Substitutions in a minibinder against a HEPN domain-containing protein from Nostocales

Target, the HEPN domain-containing protein: MKFDWLSYLEVAETLYNEVINTSNQANSASINEAKIRACISRAYYSAFCLTRNYLRDFEGYDNLKTLKYSVHEYVITELKSYTKNRDFRKLGEILERLRLLRCEVDYEDYIAANTLISKAKQAIKDAKKVIDLLNKFTSGKKL

Starting minibinder: NEARRTKGIVVANAAARMRSQWKKRHGGKNSARLEELLRQLEEFAATTDDFDAIREEADRLMQ

This is the structural model for those sequences.
Amino acid sequence: MKFDWLSYLEVAETLYNEVINTSNQANSASINEAKIRACISRAYYSAFCLTRNYLRDFEGYDNLKTLKYSVHEYVITELKSYTKNRDFRKLGEILERLRLLRCEVDYEDYIAANTLISKAKQAIKDAKKVIDLLNKFTSGKKL
Amino acid sequence: NEARRTKGIVVANAAARMRSQWKKRHGGKNSARLEELLRQLEEFAATTDDFDAIREEADRLMQ
């Protein structure tokens, strides 16, 4: 059975809610930060993989079946390069913003702690915008 | 540079879509005719930085 990439967004929301809704007395600040960083990373990968699958399966981008490197760049740059399709450009712009945030939380040792919760909330919101656009493009068909 | 990299990606993606469309029409077999059409796309892309035009030319070539 093909993996449901929407599950990554569900995981992101679960991690976010664990930090927000649970008393932080039970978890260290480091563990709570890791949950928020993972939330942002999973939100991006949910949105990215669904978009890749849309292009591959509905738009004829056959190279995405086998592309081994630069796949994020191939997807994002392609979408941003549309001049007449505003929805594709918007999709590419959202993915680029999420990718930069994912790179930050995956690789930077130090991030201002007072910004992480709001960044995670925005990442979930942006991933949902991506999914809404994809649902529009596919009339709700599964990616 | 950045514009040259972008065009390379756009052309590669347009070519992939031409191959997919060819496969649907002709049972998945590439041919000398398809390779000639792909060469014509490369030649057209060398004349422009209008990325939508490159995609439109790929569509025209497959008519």
């Amino acid at each position: 059975m093909k993996f449901d990439w929407l599950s990554y967004l569900e995981v992101a929301e679960t991690l976010y809610n664990e930090v927000i809704n649970t008393s932080n007395q039970a978890n260290s600040a480091s563990i709570n930060e890791a949950k928020i960083r993972a939330c942002i990373s999973r939100a991006y990968y949910s949105a990215f993989c669904l978009t890749r699958n849309y292009l591959r399966d509905f738009e004829g981008y056959d190279n995405l079946k086998t592309l081994k490197y630069s796949v994020h760049e191939y997807v994002i740059t392609e979408l941003k390069s549309y001049t007449k399709n505003r929805d594709f450009r918007k999709l590419g712009e959202i993915l680029e913003r999420l990718r930069l945030l994912r790179c930050e939380v995956d690789y930077e040792d130090y991030i201002a702690a007072n910004t992480l919760i709001s960044k995670a909330k925005q990442a979930i919101k942006d991933a949902k915008k991506v999914i809404d656009l994809l649902n529009k493009f596919t009339s709700g068909k599964k990616l | 540079n950045e514009a040259r990299r972008t065009k390379g990606i756009v052309v590669a993606n347009a070519a992939a879509r031409m191959r997919s469309q060819w496969k649907k029409r002709h049972g998945g077999k590439n041919s000398a005719r398809l390779e000639e059409l792909l060469r014509q796309l490369e030649e057209f892309a060398a004349t422009t930085d209008d990325f939508d035009a490159i995609r439109e030319e790929a569509d025209r070539l497959m008519q």

All structures and changes in binding described here were predicted by computation, and none was confirmed by measurement.

Round 1. The binder received N13F and R17A, both in helix 1, and was predicted to bind far less strongly than the starting design. N13 had hydrogen-bonded to target N63 and E78, while R17 had formed a salt bridge with target E59 and lain against G60 and Y61. Neither phenylalanine nor alanine can supply those polar bonds, which may explain why the variant could not be placed reliably on the target.

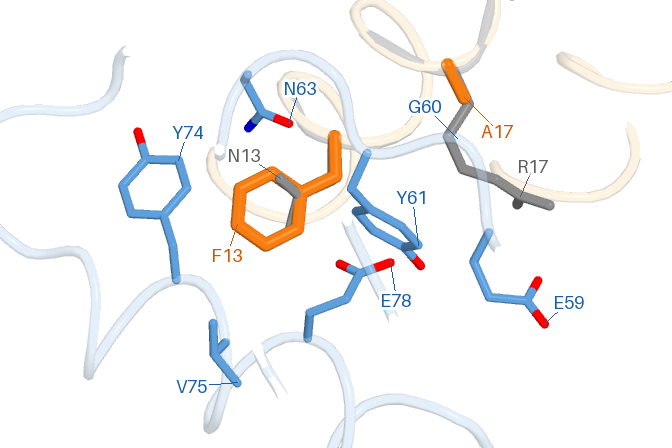
N13F and R17A laid onto the earlier pose, with old side chains gray, new ones orange, and target residues, including E59, N63 and E78, blue. In every panel, a dashed line is a polar contact in that particular model; the text follows the consensus of the predictions, so the two can differ.

Round 2. With F51Y and D52L in helix 3, predicted affinity came out far behind the running best, still the starting design. F51 had rested on target S81, and D52 had hydrogen-bonded to the backbone of target T83 and K84. No dependable complex emerged. A leucine side chain cannot accept hydrogen bonds from that loop, although the added tyrosine hydroxyl may also have interfered.

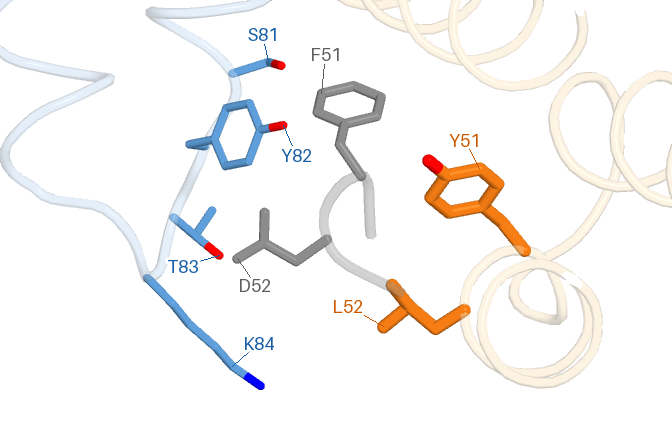
D52L and F51Y overlaid on the earlier pose, beside target S81, Y82, T83 and K84.

Round 3. For the binder carrying I9Q and A16Q in helix 1, modelled association was heavily disfavored relative to the running best. I9 had nestled among target E73, Y74 and T77, and A16 had sat against target N63. The variant's position was uncertain. Glutamine may have been too polar for the first site, too large for the second, or both.

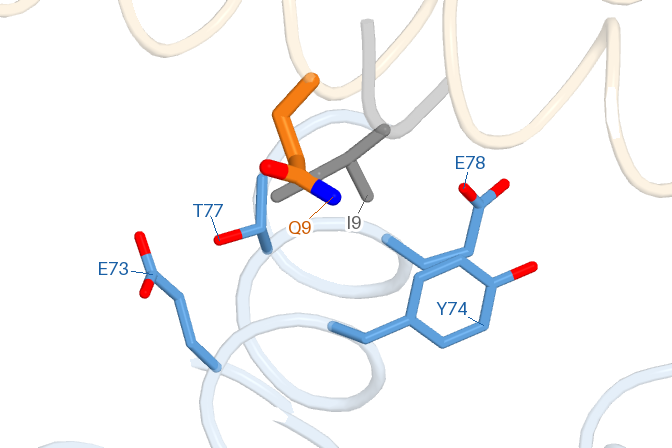
I9Q with target E73, Y74, T77 and E78.

Round 4. R4E in helix 1 and R33E in helix 2 were predicted to improve binding. Neither position touched the target steadily before or after. Elsewhere, binder R55 exchanged a hydrogen bond to the backbone of target E78 for one to that of S81. These contacts do not clearly explain the gain. Both substitutions were carried forward in the new running best.

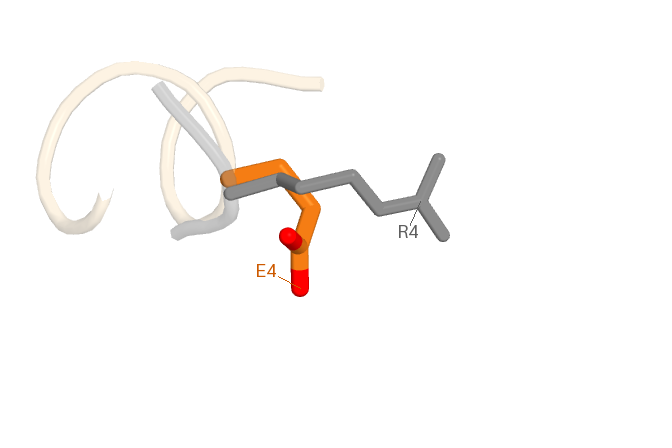
R4E, with no target residue near enough to be drawn.

Round 5. The variant with E4K and I9M looked, in the prediction, like a far worse binder than the running best. It had no well-defined placement. Methionine is hydrophobic but longer and more flexible than isoleucine, and may have fitted poorly against target Y74 and T77. E4K also reversed the charge just installed at position 4, so the loss could not be pinned on either substitution.

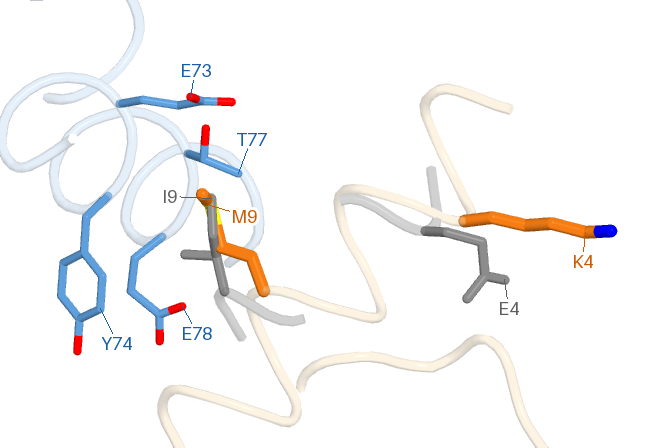
I9M and E4K, shown with target E73, Y74, T77 and E78.

Round 6. With I9E and S20N in helix 1, the binder was predicted to bind much less strongly than the running best. S20 had touched and hydrogen-bonded to target D62, and the variant's own contacts could not be established. Glutamate at position 9 would bring negative charge close to target E73 and E78, while asparagine might be too long to reproduce the serine's bond.

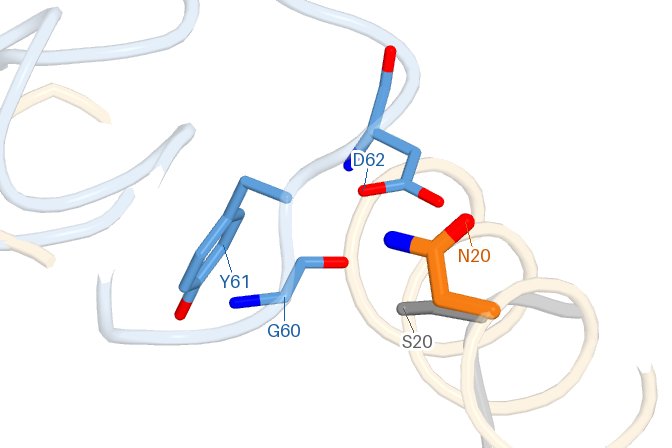
S20N superimposed on the earlier pose, near target G60, Y61 and D62.

Round 7. The computed affinity of the variant with E2D and T6K, early in helix 1, fell far behind the running best. Position 2 made no lasting contact in either form, K6 leaned on target T77 as T6 had, and binder D52 gained a hydrogen bond to target T83. The contacts therefore left the drop unexplained.

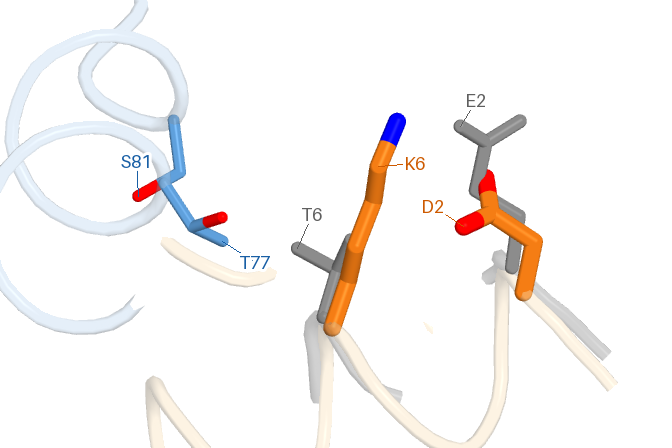
T6K and E2D, shown with target T77 and S81.

Round 8. For the binder carrying R17E and F51W, association was predicted to be strongly disfavored relative to the running best. No trustworthy arrangement was found. Reversing the charge at position 17 would turn the salt bridge with target E59 into a likely repulsion, and tryptophan may have been too bulky where F51 had met target S81.

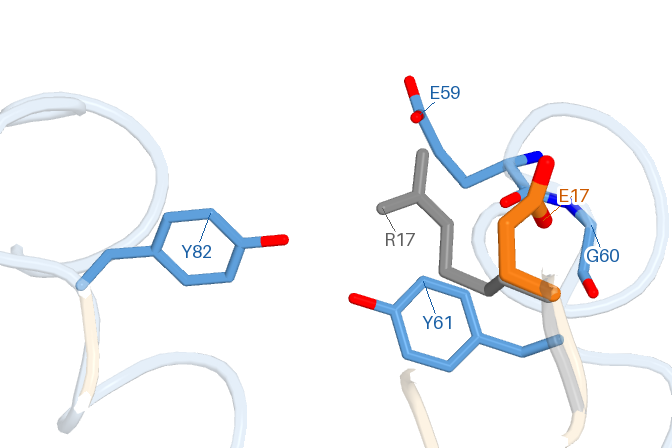
R17E laid onto the earlier pose, with target E59, G60, Y61 and Y82.

Round 9. R17K and R55Q were expected to compromise binding severely compared with the running best. From helix 3, R55 had formed a salt bridge with target E78, hydrogen-bonded to S81 and lain against Y82. The variant could not be positioned with confidence. Glutamine lacks the charge for that bridge, and lysine at position 17 lacks arginine's broad hydrogen-bonding head, so either could have contributed.

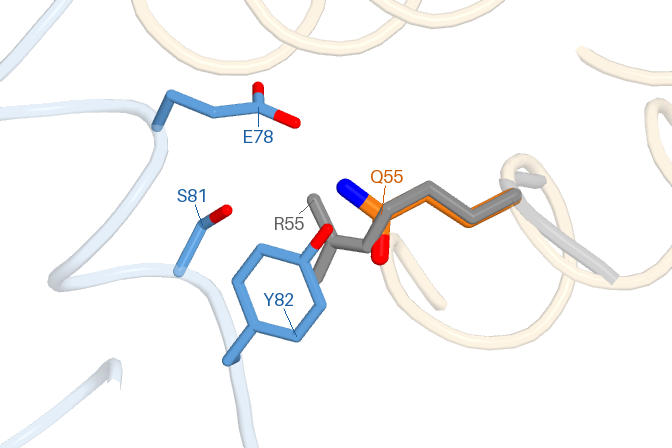
R55Q overlaid on the earlier pose, with target E78, S81 and Y82.

Round 10. As modelled, the variant with N13H and A16K looked like a much poorer binder than the running best. N13 had fitted against target Y61 and E78 while hydrogen-bonding to N63, E78 and the backbone of Y74. Binder A16, a helical turn away, had also touched target N63. Larger side chains plausibly crowded this area, though there was no reliable complex to show it.

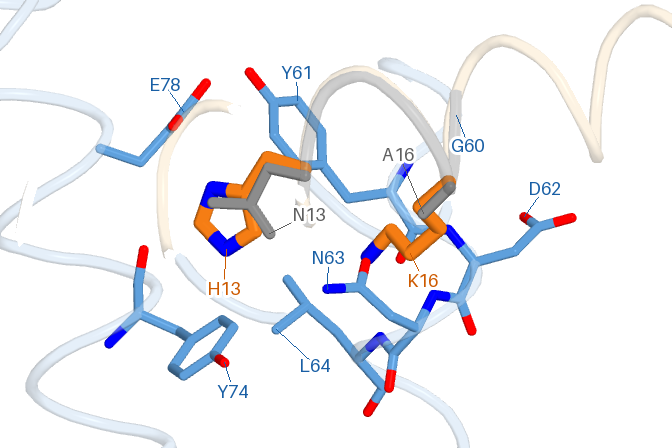
N13H and A16K set on the earlier pose, near target Y61, N63, Y74 and E78.

Round 11. The variant with I9H and N13R was predicted to bind far more weakly than the running best. Its binding geometry remained unresolved. Histidine put a polar ring where isoleucine had met the target helix bearing Y74 and T77. Arginine might in principle pair with target E78, but was probably too long for the close hydrogen bonds that N13 had made.

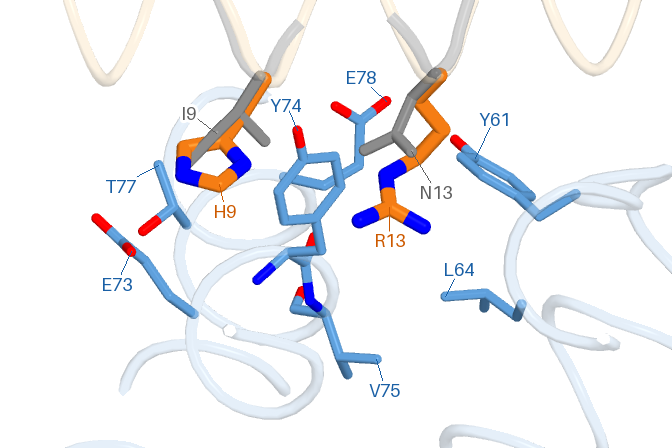
N13R and I9H laid onto the earlier pose, with target Y61, E73, Y74, T77 and E78.

Round 12. With D49K in the loop before helix 3 and D59E within that helix, the binder's predicted affinity came out ahead of the running best. Neither position held a steady target contact before or after, but binder R17 gained hydrogen bonds to target Y61 and Y82. The benefit may thus have been indirect, through altered charge or a small shift in seating. Both substitutions were kept, joining R4E and R33E.

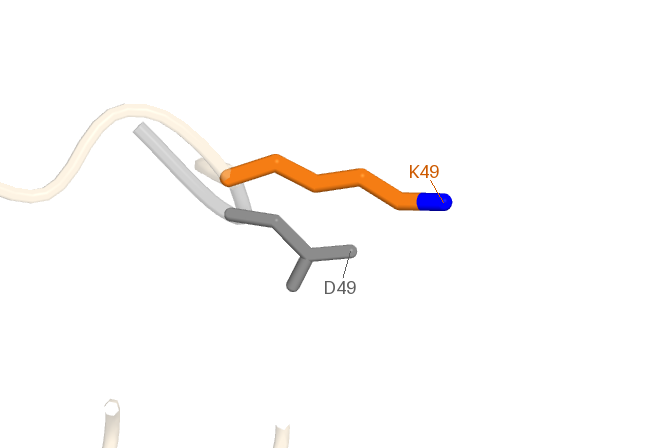
D49K, with no target residue within drawing distance.

Round 13. For the binder carrying I9L and R17K, computed association was strongly disfavored relative to the new running best. L9 still touched target Y74 and T77 but no longer E73. K17 kept the hydrogen bond to the backbone of target E59, yet lost the salt bridge and the hydrogen bonds to Y61 and Y82. Binder N13 and R55 also lost bonds to the target backbone, and new ones from binder D50 and D52 to target T83 apparently did not compensate. Preserving hydrophobicity and charge was not enough, which suggested that shape mattered too.

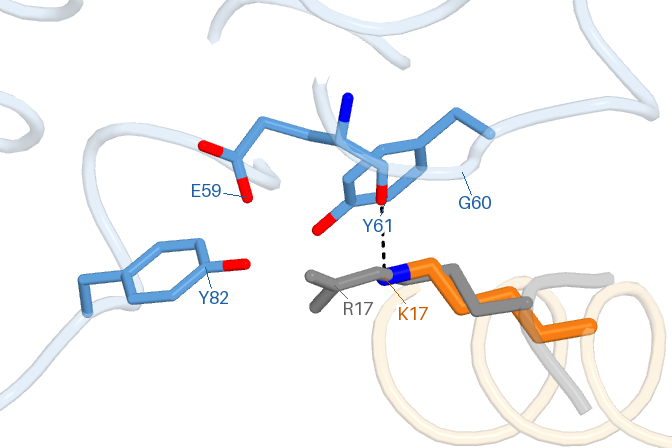
R17K with target E59, G60, Y61 and Y82.

Round 14. E2D and T6A were predicted to leave binding about level with the running best, and were not carried forward. Position 2 again had no steady contact, and A6 only grazed target T77, so the threonine's fuller contact seemed dispensable. Because E2D was tolerated here, T6K became the likelier cause of the loss in round 7, although the background had since changed.

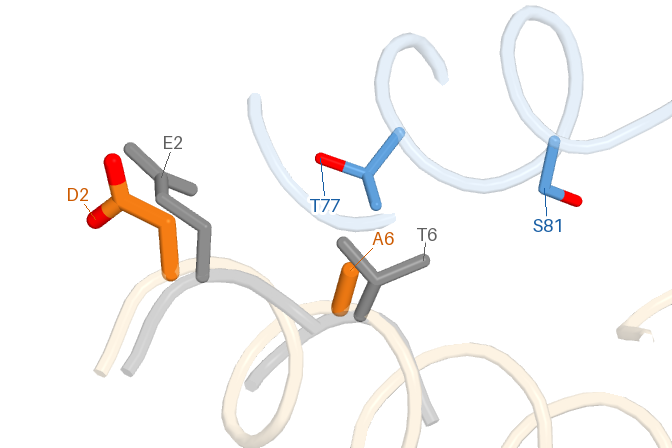
T6A and E2D, shown with target T77 and S81.

Round 15. The variant with N13H and R17P looked, by computation, like a far worse binder than the running best. No credible placement emerged. Proline would remove the arginine's bonds to target E59, Y61 and Y82 and could distort helix 1. Histidine may also have disturbed the bonds to target N63 and E78, but it had not been tried alone.

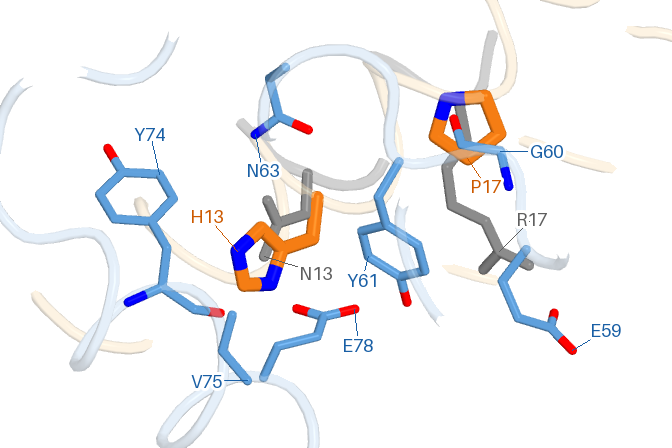
N13H and R17P overlaid on the earlier pose, with target E59, Y61, N63 and E78.

Round 16. With V10F and A12S in helix 1, the binder was predicted to bind much less strongly than the running best. V10 had only brushed target E78 and S81, while A12 had sat against target Y74. The new contacts were uncertain. There may have been no room for a phenyl ring, or serine's hydroxyl may have suited the tyrosine less well than alanine's methyl group.

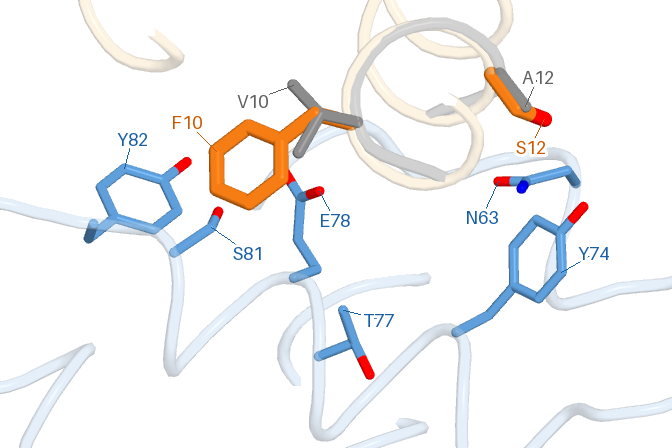
V10F and A12S superimposed on the earlier pose, near target Y74, E78 and S81.

Round 17. The predicted affinity of the variant with R5K and D52E came out behind the running best, though less dramatically than in the other losses. R5, in helix 1, had formed a salt bridge with target E73, whereas K5 made no steady contact. E52 lay along target Y82, T83 and K84 and kept the hydrogen bond to the backbone of T83, but lost the one to K84. Both charges were preserved, so reach and geometry were the likely issue.

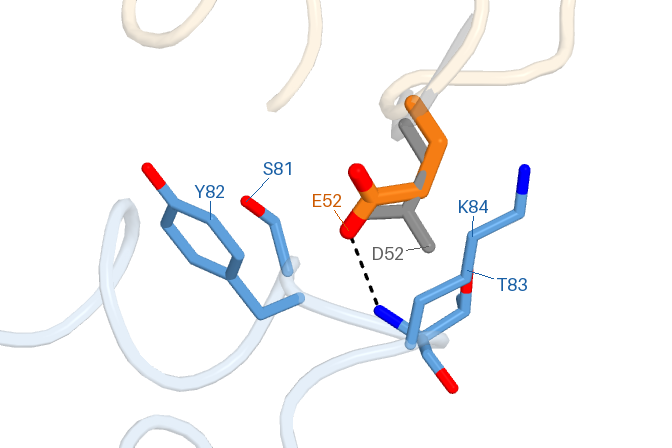
D52E with target S81, Y82, T83 and K84.

The best design overall came from round 12. It carried R4E, R33E, D49K and D59E and was predicted to bind far better than the start, with a confidently modelled interface.

Final sequence: NEAERTKGIVVANAAARMRSQWKKRHGGKNSAELEELLRQLEEFAATTKDFDAIREEAERLMQ

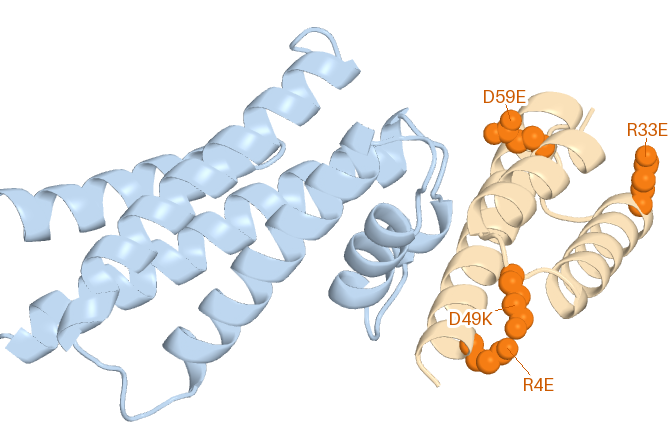
The whole final complex, with the target pale blue, the binder pale orange, and side chains that differ from the start as orange spheres.

The predictions favored keeping the starting contact residues on helices 1 and 3. On helix 1, that meant arginine at 5 to pair with target E73, isoleucine at 9 against target E73, Y74 and T77, asparagine at 13 to hydrogen-bond with target N63 and E78, and arginine at 17 to engage target E59, Y61 and Y82. The small binder residues A12, A16 and S20 met target Y74, N63 and D62, respectively, and position 6 accepted threonine or alanine. On helix 3, the favored set was F51 against target S81, D52 bonded to the backbone of target T83 and K84, and R55 paired with target E78. Binder E56 paired with target K84 but was never varied.

Since substitutions always came in pairs, these individual preferences remained inferences. The predictions argued against adding bulk along the contact face of helix 1, removing or reversing paired charges, and assuming that lysine could replace arginine or leucine could replace isoleucine. The only predicted gains came from positions without steady target contact, with the interface side chains left in place.